The binder in this case covered a largely helical surface near the N-terminus of an addiction module antidote protein from Cyanophyceae. Tyrosines and aliphatic side chains lay there among numerous acidic residues, and the 94-residue minibinder met them mainly with its first and fourth helices.

The target sequence, which may be one domain of the protein: MPTESYDDILVEELCDVEVAADYLSAAIEGGNVAEFLMALRYVADAHGGVGILAEITDLNRQSLYKMLSEHGNPTLINLIAVLKSVGLTLTVKPIESNAA

The starting binder sequence: SEKIQKKKLKKLKRVLKAAIQKTEDELEDEDISEEDRKNTKKVKALLEEALKVAKKVKGVNEAKDAFLDLLKEMAKYAIPGGMEIIWFIKTILN

A model of the two together, with the target as the first chain:
């Protein structure tokens, strides 16, 4: 029987900021907002946890927990602040079409 | 190299075992919807097949197409956290 939880293995991998970027990009491309917010919660856990993010973003801890939940609805400003706190930024790309 | 492929295979088995346990834990939850239960059973079976394949090979590239086919099949069954499991396995295969 495995002795490791899946979540622990995932969080260990997300300590690498490049892996975290790929993970979040995949979540937003293939999923809904709830899945993206849960993915960002795992990234936050890998990078010091919600307590550290609350200090960096100047948000209270409970607001951050609510924001990074499947029912969360962060403002864009707060989302950008959270991403910056873990060393990430947003980019916008055109939707790809198959051009030869 | 052969060492890199064997290391990836060890990580793949580790993730597959943990993902299977996660699906077993979800199936023990009497409160999940019938749709989620049905889909979770399908995903668990596909993860178990992937683990069976992983135990028969010496490196991930030996069965890469089989792993990718199983991931494509898994993607048909929506479960909470399913996309991240698929992402994780794809990342190991690369």
């Amino acid at each position: 029987m495995p002795t490791e939880s899946y979540d622990d293995i995932l969080v260990e991998e997300l300590c690498d900021v490049e892996v975290a970027a790929d993970y979040l990009s995949a979540a937003i491309e293939g999923g809904n907002v709830a899945e993206f917010l849960m993915a960002l919660r795992y990234v936050a856990d890998a990078h010091g946890g919600v307590g550290i993010l609350a200090e960096i973003t100047d948000l209270n801890r409970q607001s951050l927990y609510k924001m990074l939940s499947e029912h969360g609805n962060p403002t864009l400003i707060n989302l950008i602040a959270v991403l910056k706190s873990v060393g990430l930024t947003l980019t916008v790309k055109p939707i790809e079409s198959n051009a030869a | 190299s052969e060492k890199i492929q064997k290391k990836k295979l060890k990580k793949l088995k580790r993730v597959l075992k943990a993902a299977i346990q996660k699906t077993e834990d979800e199936l023990e939850d009497e409160d999940i919807s019938e749709e989620d239960r049905k889909n979770t059973k399908k995903v668990k079976a596909l993860l178990e097949e992937a683990l069976k394949v992983a135990k028969k090979v010496k490196g991930v590239n030996e069965a890469k197409d089989a792993f990718l086919d199983l991931l494509k099949e898994m993607a048909k069954y929506a479960i909470p956290g399913g996309m991240e499991i698929i992402w994780f396995i794809k990342t190991i295969l690369n």

All structures and outcomes here were computed rather than measured. Each step made a substitution in the current lead, the best design up to that point, beginning with the starting binder.

## Step 1: M83H

With M83H in the binder's fourth helix, the starting design was predicted to be outperformed. The methionine had only grazed target E35, and the histidine made similarly light contact with target G30, while binder A19 lost its packing against target Y6. A compact polar ring may have suited this exposed edge better than a flexible hydrophobic chain, although the contacts offered little explanation. The variant became the current lead.

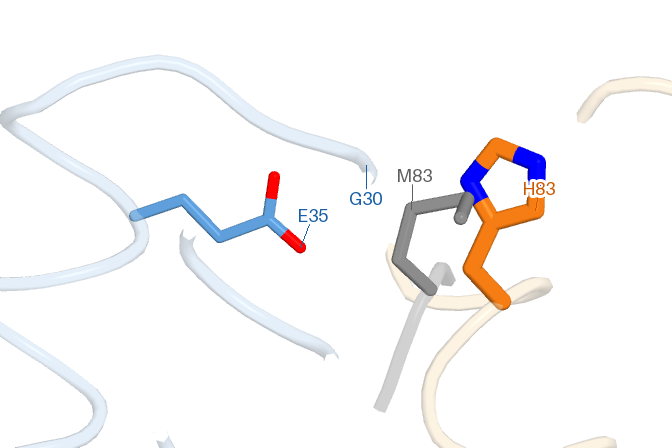
M83H near target G30 and E35, with the old side chain in gray, the new one in orange and target residues in blue. Dashes in these pictures mark polar contacts in a single prediction; the text goes by what most predictions agree on, which may be fewer bonds.

## Step 2: I85R

I85R, further along the same helix, left the predicted interaction about as strong as before. Arginine packed against target Y6 as isoleucine had, presumably through the hydrocarbon part of its chain. Elsewhere, binder A19 regained contact with Y6 and binder K22 formed a salt bridge with target D7. These additions brought no clear advantage, and the lead kept I85.

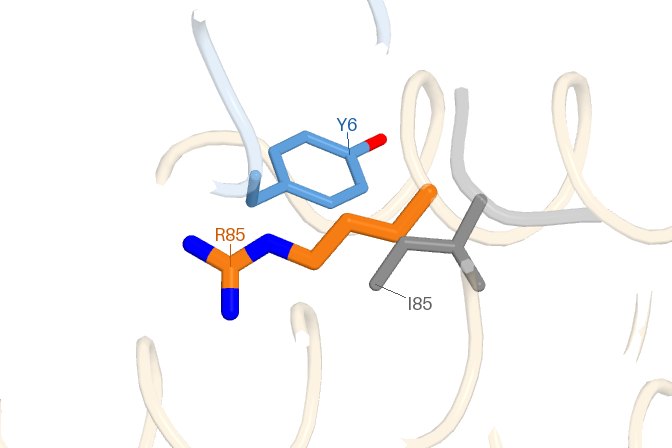
I85R beside target Y6.

## Step 3: E84H

Next to the current lead, the E84H variant was predicted to bind worse. The glutamate, in the fourth helix, had packed against target Y6 and Y23. Histidine hydrogen-bonded to Y23, made a backbone hydrogen bond to Y6, and packed against Y23, A39 and Y42. These richer contacts did not explain the decline, though fitting a rigid ring here may have carried a cost. The substitution was dropped.

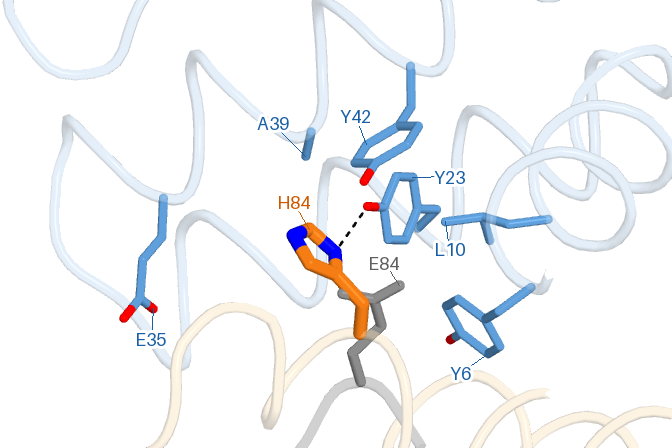
E84H among target Y6, L10, Y23, E35, A39 and Y42.

## Step 4: E84Y

E84Y left the current lead the better binder by a wide predicted margin. Where glutamate had rested against target Y6 and Y23, the tyrosine variant could not be placed reliably on the target. Together with the histidine result, this suggested too little room for a ring, and E84 stayed.

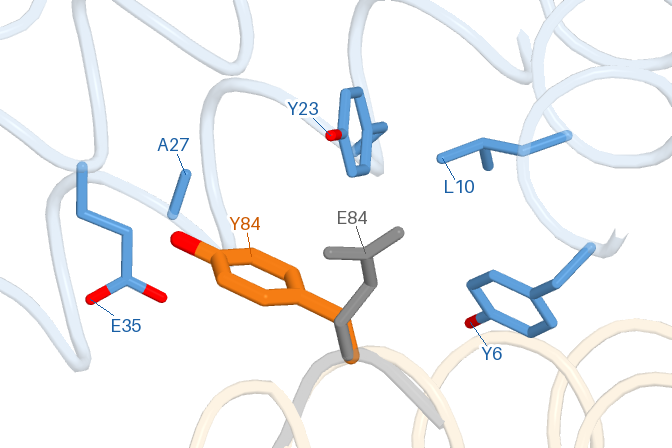
E84Y, laid onto the earlier design's pose, near target Y6, L10, Y23, A27 and E35.

## Step 5: F88A

The predicted effect of F88A was a severe weakening of the interaction. From the fourth helix, phenylalanine had packed against target Y6, I9, L10 and E13, a mostly hydrophobic patch. The alanine variant gave no dependable complex, probably because a methyl group could not cover the same surface. F88 was retained.

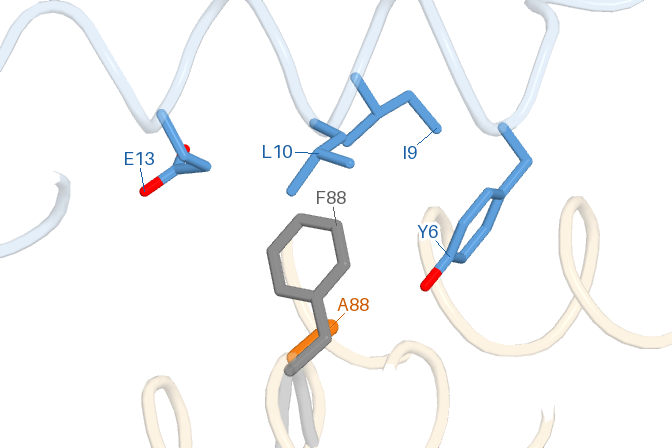
F88A, laid onto the earlier design's pose, facing target Y6, I9, L10 and E13.

## Step 6: F88Y

Compared with the current lead, the F88Y variant was expected to bind far worse. Tyrosine kept the ring that had lain against target Y6, I9, L10 and E13, yet the binding arrangement became uncertain. The added hydroxyl may have lacked either space or a hydrogen-bonding partner in that patch. The lead was unchanged.

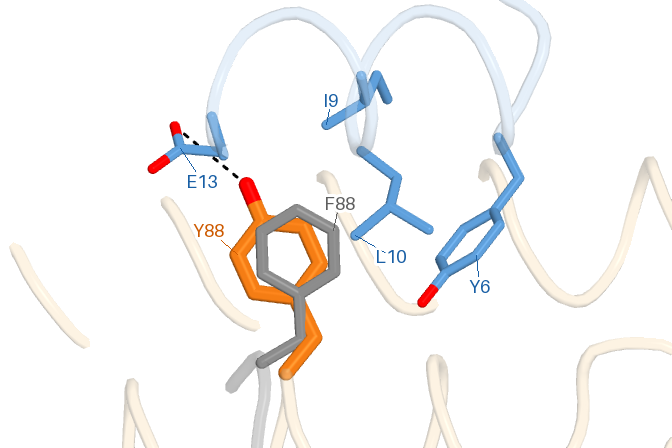
F88Y with target Y6, I9, L10 and E13.

## Step 7: H83F

After H83F, the current lead remained the better binder in the prediction. Histidine had just brushed target G30, whereas phenylalanine packed against target Y23, A26, A27 and E35. The broader contact did not account for the loss. Since methionine had also fared worse than histidine, the position seemed to prefer polarity, and H83 was kept.

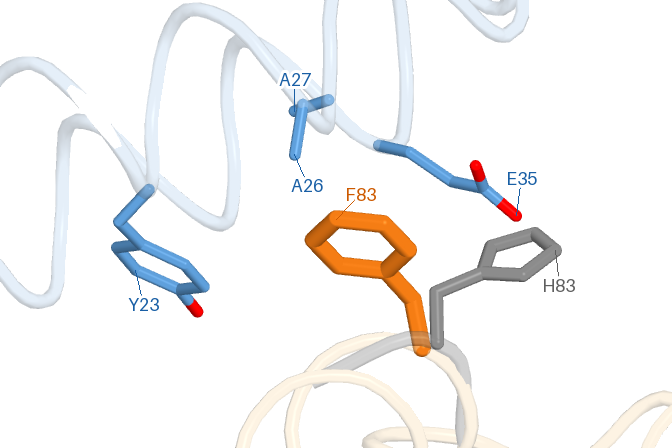
H83F, with the old binder laid onto the new pose, near target Y23, A26, A27 and E35.

## Step 8: A18S

A18S, in the binder's first helix, sharply weakened the modelled interaction. The alanine methyl had packed against target Y6, and with serine no trustworthy pose emerged. Serine is barely larger, so the likelier costs were a polar hydroxyl in a close nonpolar contact and a lower tendency to form helix. The substitution was discarded.

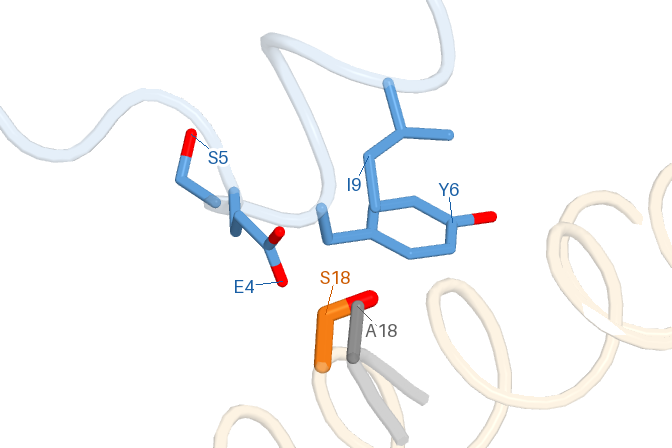
A18S opposite target E4, S5, Y6 and I9.

## Step 9: E84P

Beside the current lead, the E84P variant was predicted to bind much more poorly. The glutamate's contacts with target Y6 and Y23 gave way to an unresolved binding arrangement. Proline restricts the backbone and has no amide hydrogen to donate, so it may have distorted this part of the fourth helix. It was not carried forward.

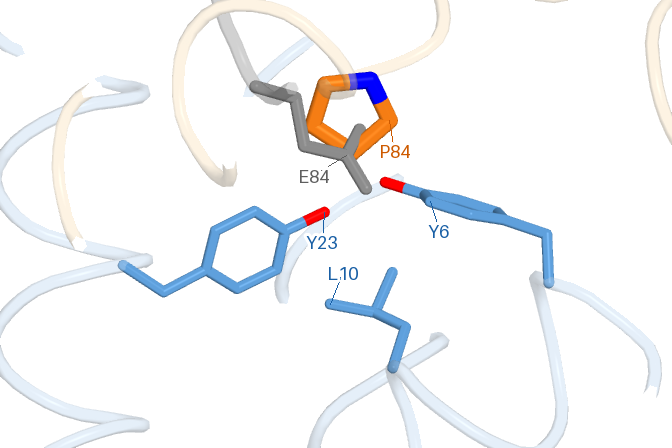
E84P near target Y6, L10 and Y23.

## Step 10: R14E

With R14E in the first helix, the variant was predicted to fall behind the current lead. Arginine had formed salt bridges with target E4 and E12 and packed against I9. Glutamate preserved the packing but lost the salt bridges and put a negative charge close to E4. That reversal plausibly outweighed a regained contact between binder A19 and target Y6. R14 stayed.

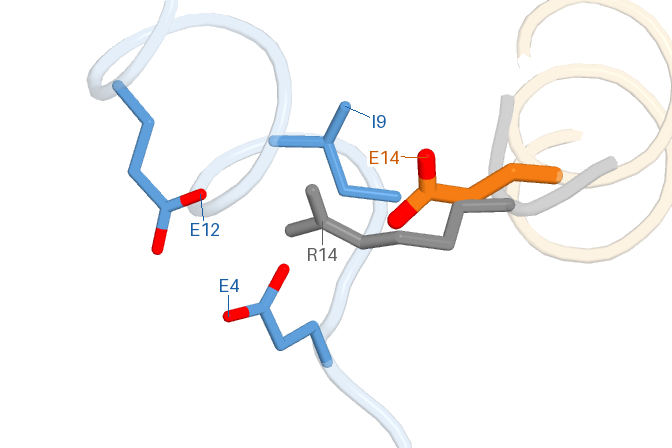
R14E with target E4, I9 and E12.

## Step 11: A18I

A18I greatly reduced the predicted strength of binding. Isoleucine kept the nonpolar character of the alanine that had touched target Y6, but the variant found no reliable placement. Its branched side chain may have held the first helix too far from the target. The lead kept A18.

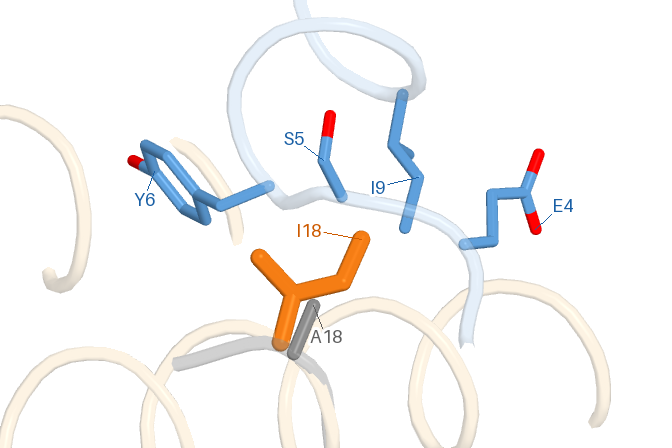
A18I, laid onto the earlier design's pose, opposite target E4, S5, Y6 and I9.

## Step 12: F88L

Relative to the current lead, the F88L variant was computed to bind far worse. Leucine offered hydrophobic bulk in place of the ring against target Y6, I9, L10 and E13, but the pose was again uncertain. With alanine and tyrosine also disfavored, the patch appeared to need a flat, wholly nonpolar ring. F88 remained.

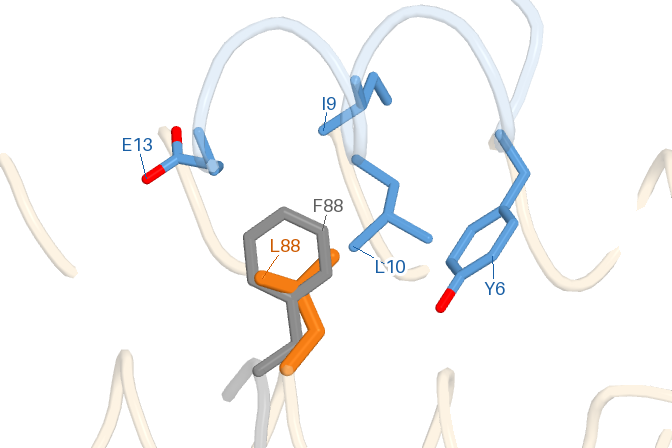
F88L facing target Y6, I9, L10 and E13.

## Step 13: A18M

A18M left the current lead far ahead in predicted binding. Methionine is unbranched and flexible, yet putting it where alanine had met target Y6 yielded no credible complex. Taken with serine and isoleucine, it pointed to a gap that suited only a small nonpolar group. The variant was set aside.

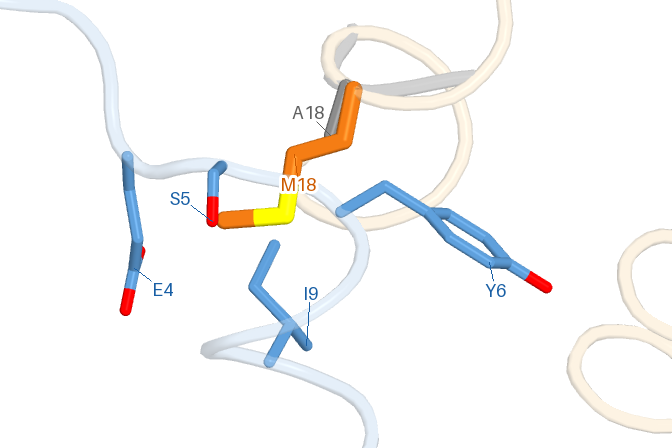
A18M, laid onto the earlier design's pose, opposite target E4, S5, Y6 and I9.

## Step 14: E84G

E84G strengthened the predicted interaction. Glutamate had packed against target Y6 and Y23, whereas glycine only skimmed those residues and E35. The new contacts appeared elsewhere: binder G81 made a backbone hydrogen bond to target E35, binder K22 formed a salt bridge with target D7, and binder R14 packed against target E4.

Removing the side chain may have let the binder settle closer, while also taking a negative charge away from an acidic surface. This reading fitted the poor results with histidine and tyrosine, and glycine avoided the backbone restriction of proline. The M83H+E84G design became the current lead.

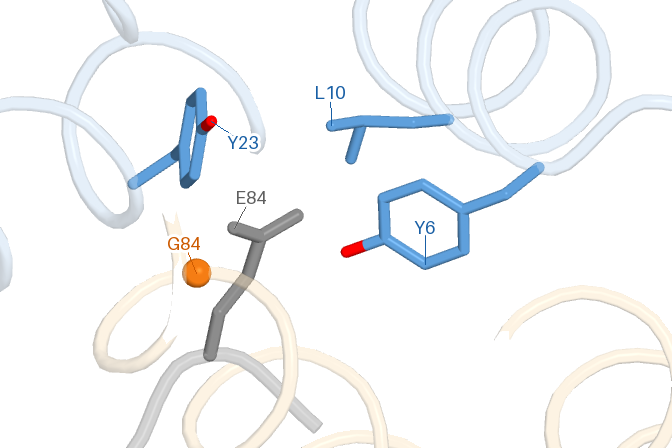
E84G near target Y6, L10 and Y23.

## Step 15: R14K

Next to the current lead, the R14K variant was predicted to bind about equally well. Lysine kept the packing against target E4 and I9 and the salt bridge to E4, but lost the one to E12. Set against the glutamate result, this suggested that positive charge mattered more than the particular reach of arginine. With no clear gain, R14 was retained.

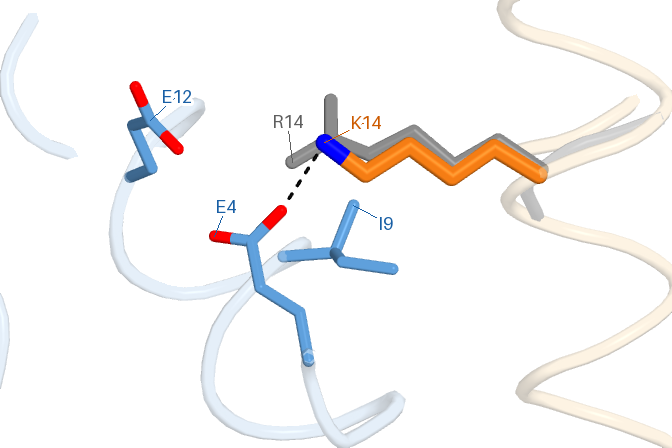
R14K with target E4, I9 and E12.

## Step 16: H83E

With H83E, the current lead was roughly matched in predicted binding. Histidine had lightly touched target G30 and E35, and glutamate packed against E35 despite their like charges. Solvent at this edge may have softened the repulsion. The result was consistent with a preference for polar residues here, but the lead kept H83.

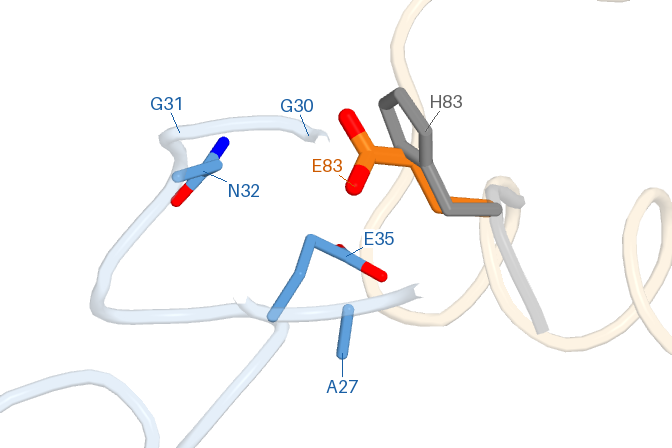
H83E near target A27, G30, G31, N32 and E35.

## Step 17: I85R

I85R, now made alongside G84, strengthened the modelled interaction. Arginine maintained the packing against target Y6, although the backbone hydrogen bond that I85 had made to it was lost. Binder P80 gained packing against target E70, and binder H83 gained packing against target A26 and a backbone hydrogen bond to E35. Binder W87 gave up its contact with target V19 and its hydrogen bond to D22.

The arginine formed no salt bridge, so the benefit may have come from a shift in seating or a general attraction to the acidic target. The same substitution had been neutral in step 2, which implied that its value depended on E84G. The M83H+E84G+I85R design became the current lead.

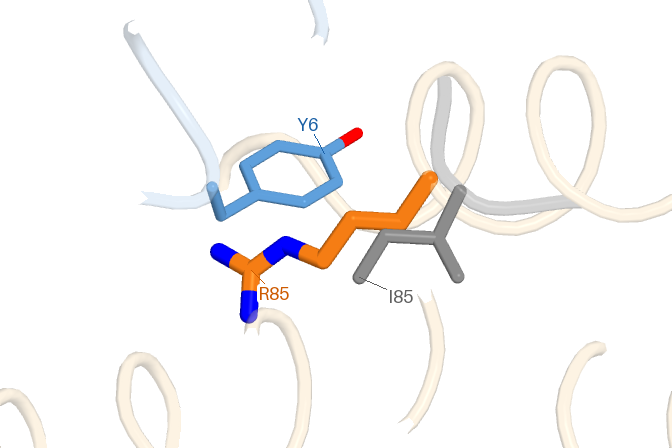
I85R beside target Y6.

## Step 18: P80Y

Against the current lead, the P80Y variant was predicted to bind far worse. Proline, in the loop before the fourth helix, had packed against target M38 and E70. Tyrosine kept those contacts and added A34, and binder K22 gained a hydrogen bond to target Y42, but binder H83 lost its packing against target A26. These changes hardly explained so large a decline, and the loop may have depended on proline's rigidity. P80 stayed.

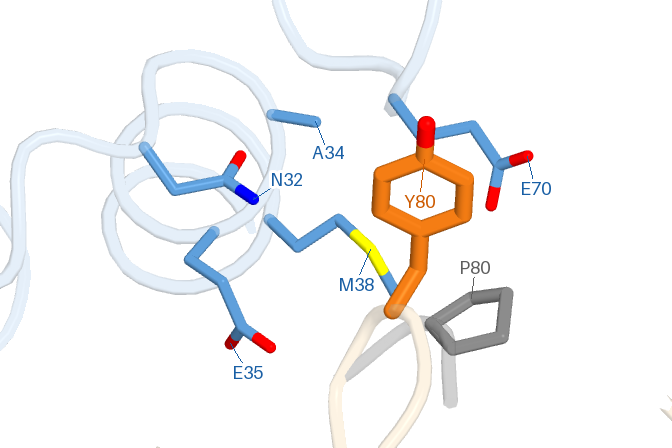
P80Y among target N32, A34, E35, M38 and E70.

## Step 19: P80N

After P80N, the current lead was still by far the better binder in the prediction. In place of proline's packing against target M38 and E70, asparagine made only glancing contact with them and with E35. As with tyrosine, binder K22 hydrogen-bonded to target Y42 and binder H83 left target A26. The same pattern from such different side chains suggested that losing proline itself was the cause. The substitution was not adopted.

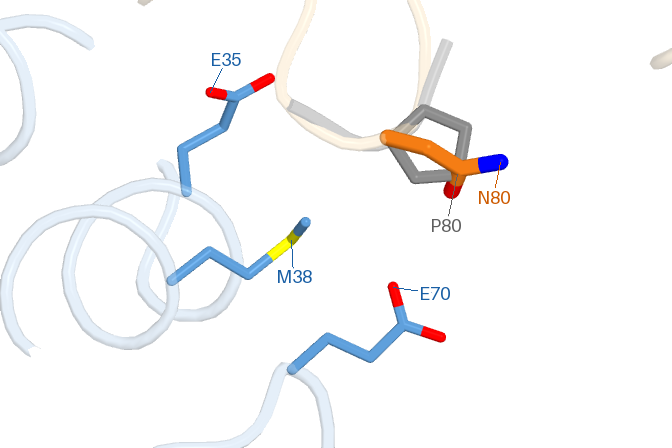
P80N near target E35, M38 and E70.

## The resulting design

The best design overall carried M83H+E84G+I85R. It was predicted to bind far better than the starting binder, and its interface was modelled with confidence.

Its sequence: SEKIQKKKLKKLKRVLKAAIQKTEDELEDEDISEEDRKNTKKVKALLEEALKVAKKVKGVNEAKDAFLDLLKEMAKYAIPGGHGRIWFIKTILN

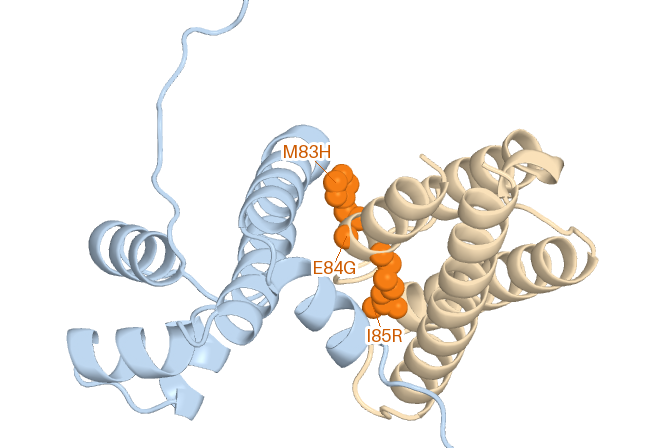
The whole final complex, with the target in pale blue, the binder in pale orange and the side chains that differ from the start as orange spheres.

## What the target asked of a binder

The predictions favored close, precisely shaped packing around target Y6, which was touched by binder A18, K22, R85 and F88. Position 88 called for phenylalanine over target Y6, I9, L10 and E13, and position 18 for alanine. Every replacement tried at either site, even a conservative one, was heavily penalized. Binder W87 covered target D22, Y23 and A26, though it was never varied.

Around this core, the models favored positive charge facing the target's acidic residues. Arginine or lysine served at binder position 14, near target E4, while glutamate was disfavored. Binder K11 and K22, also never varied, paired with target E13 and D7.

At the start of the fourth helix, the preferred arrangement was proline at binder position 80 against target M38 and E70, a polar residue such as histidine at 83 near target G30 and E35, and glycine at 84, with arginine at 85 helping once that glycine was present. The predictions argued against replacing P80, putting a large hydrophobic side chain at 83, or placing an aromatic ring or proline at 84. In this region, leaving room for the binder to settle appeared to count for more than extending the reach of its side chains.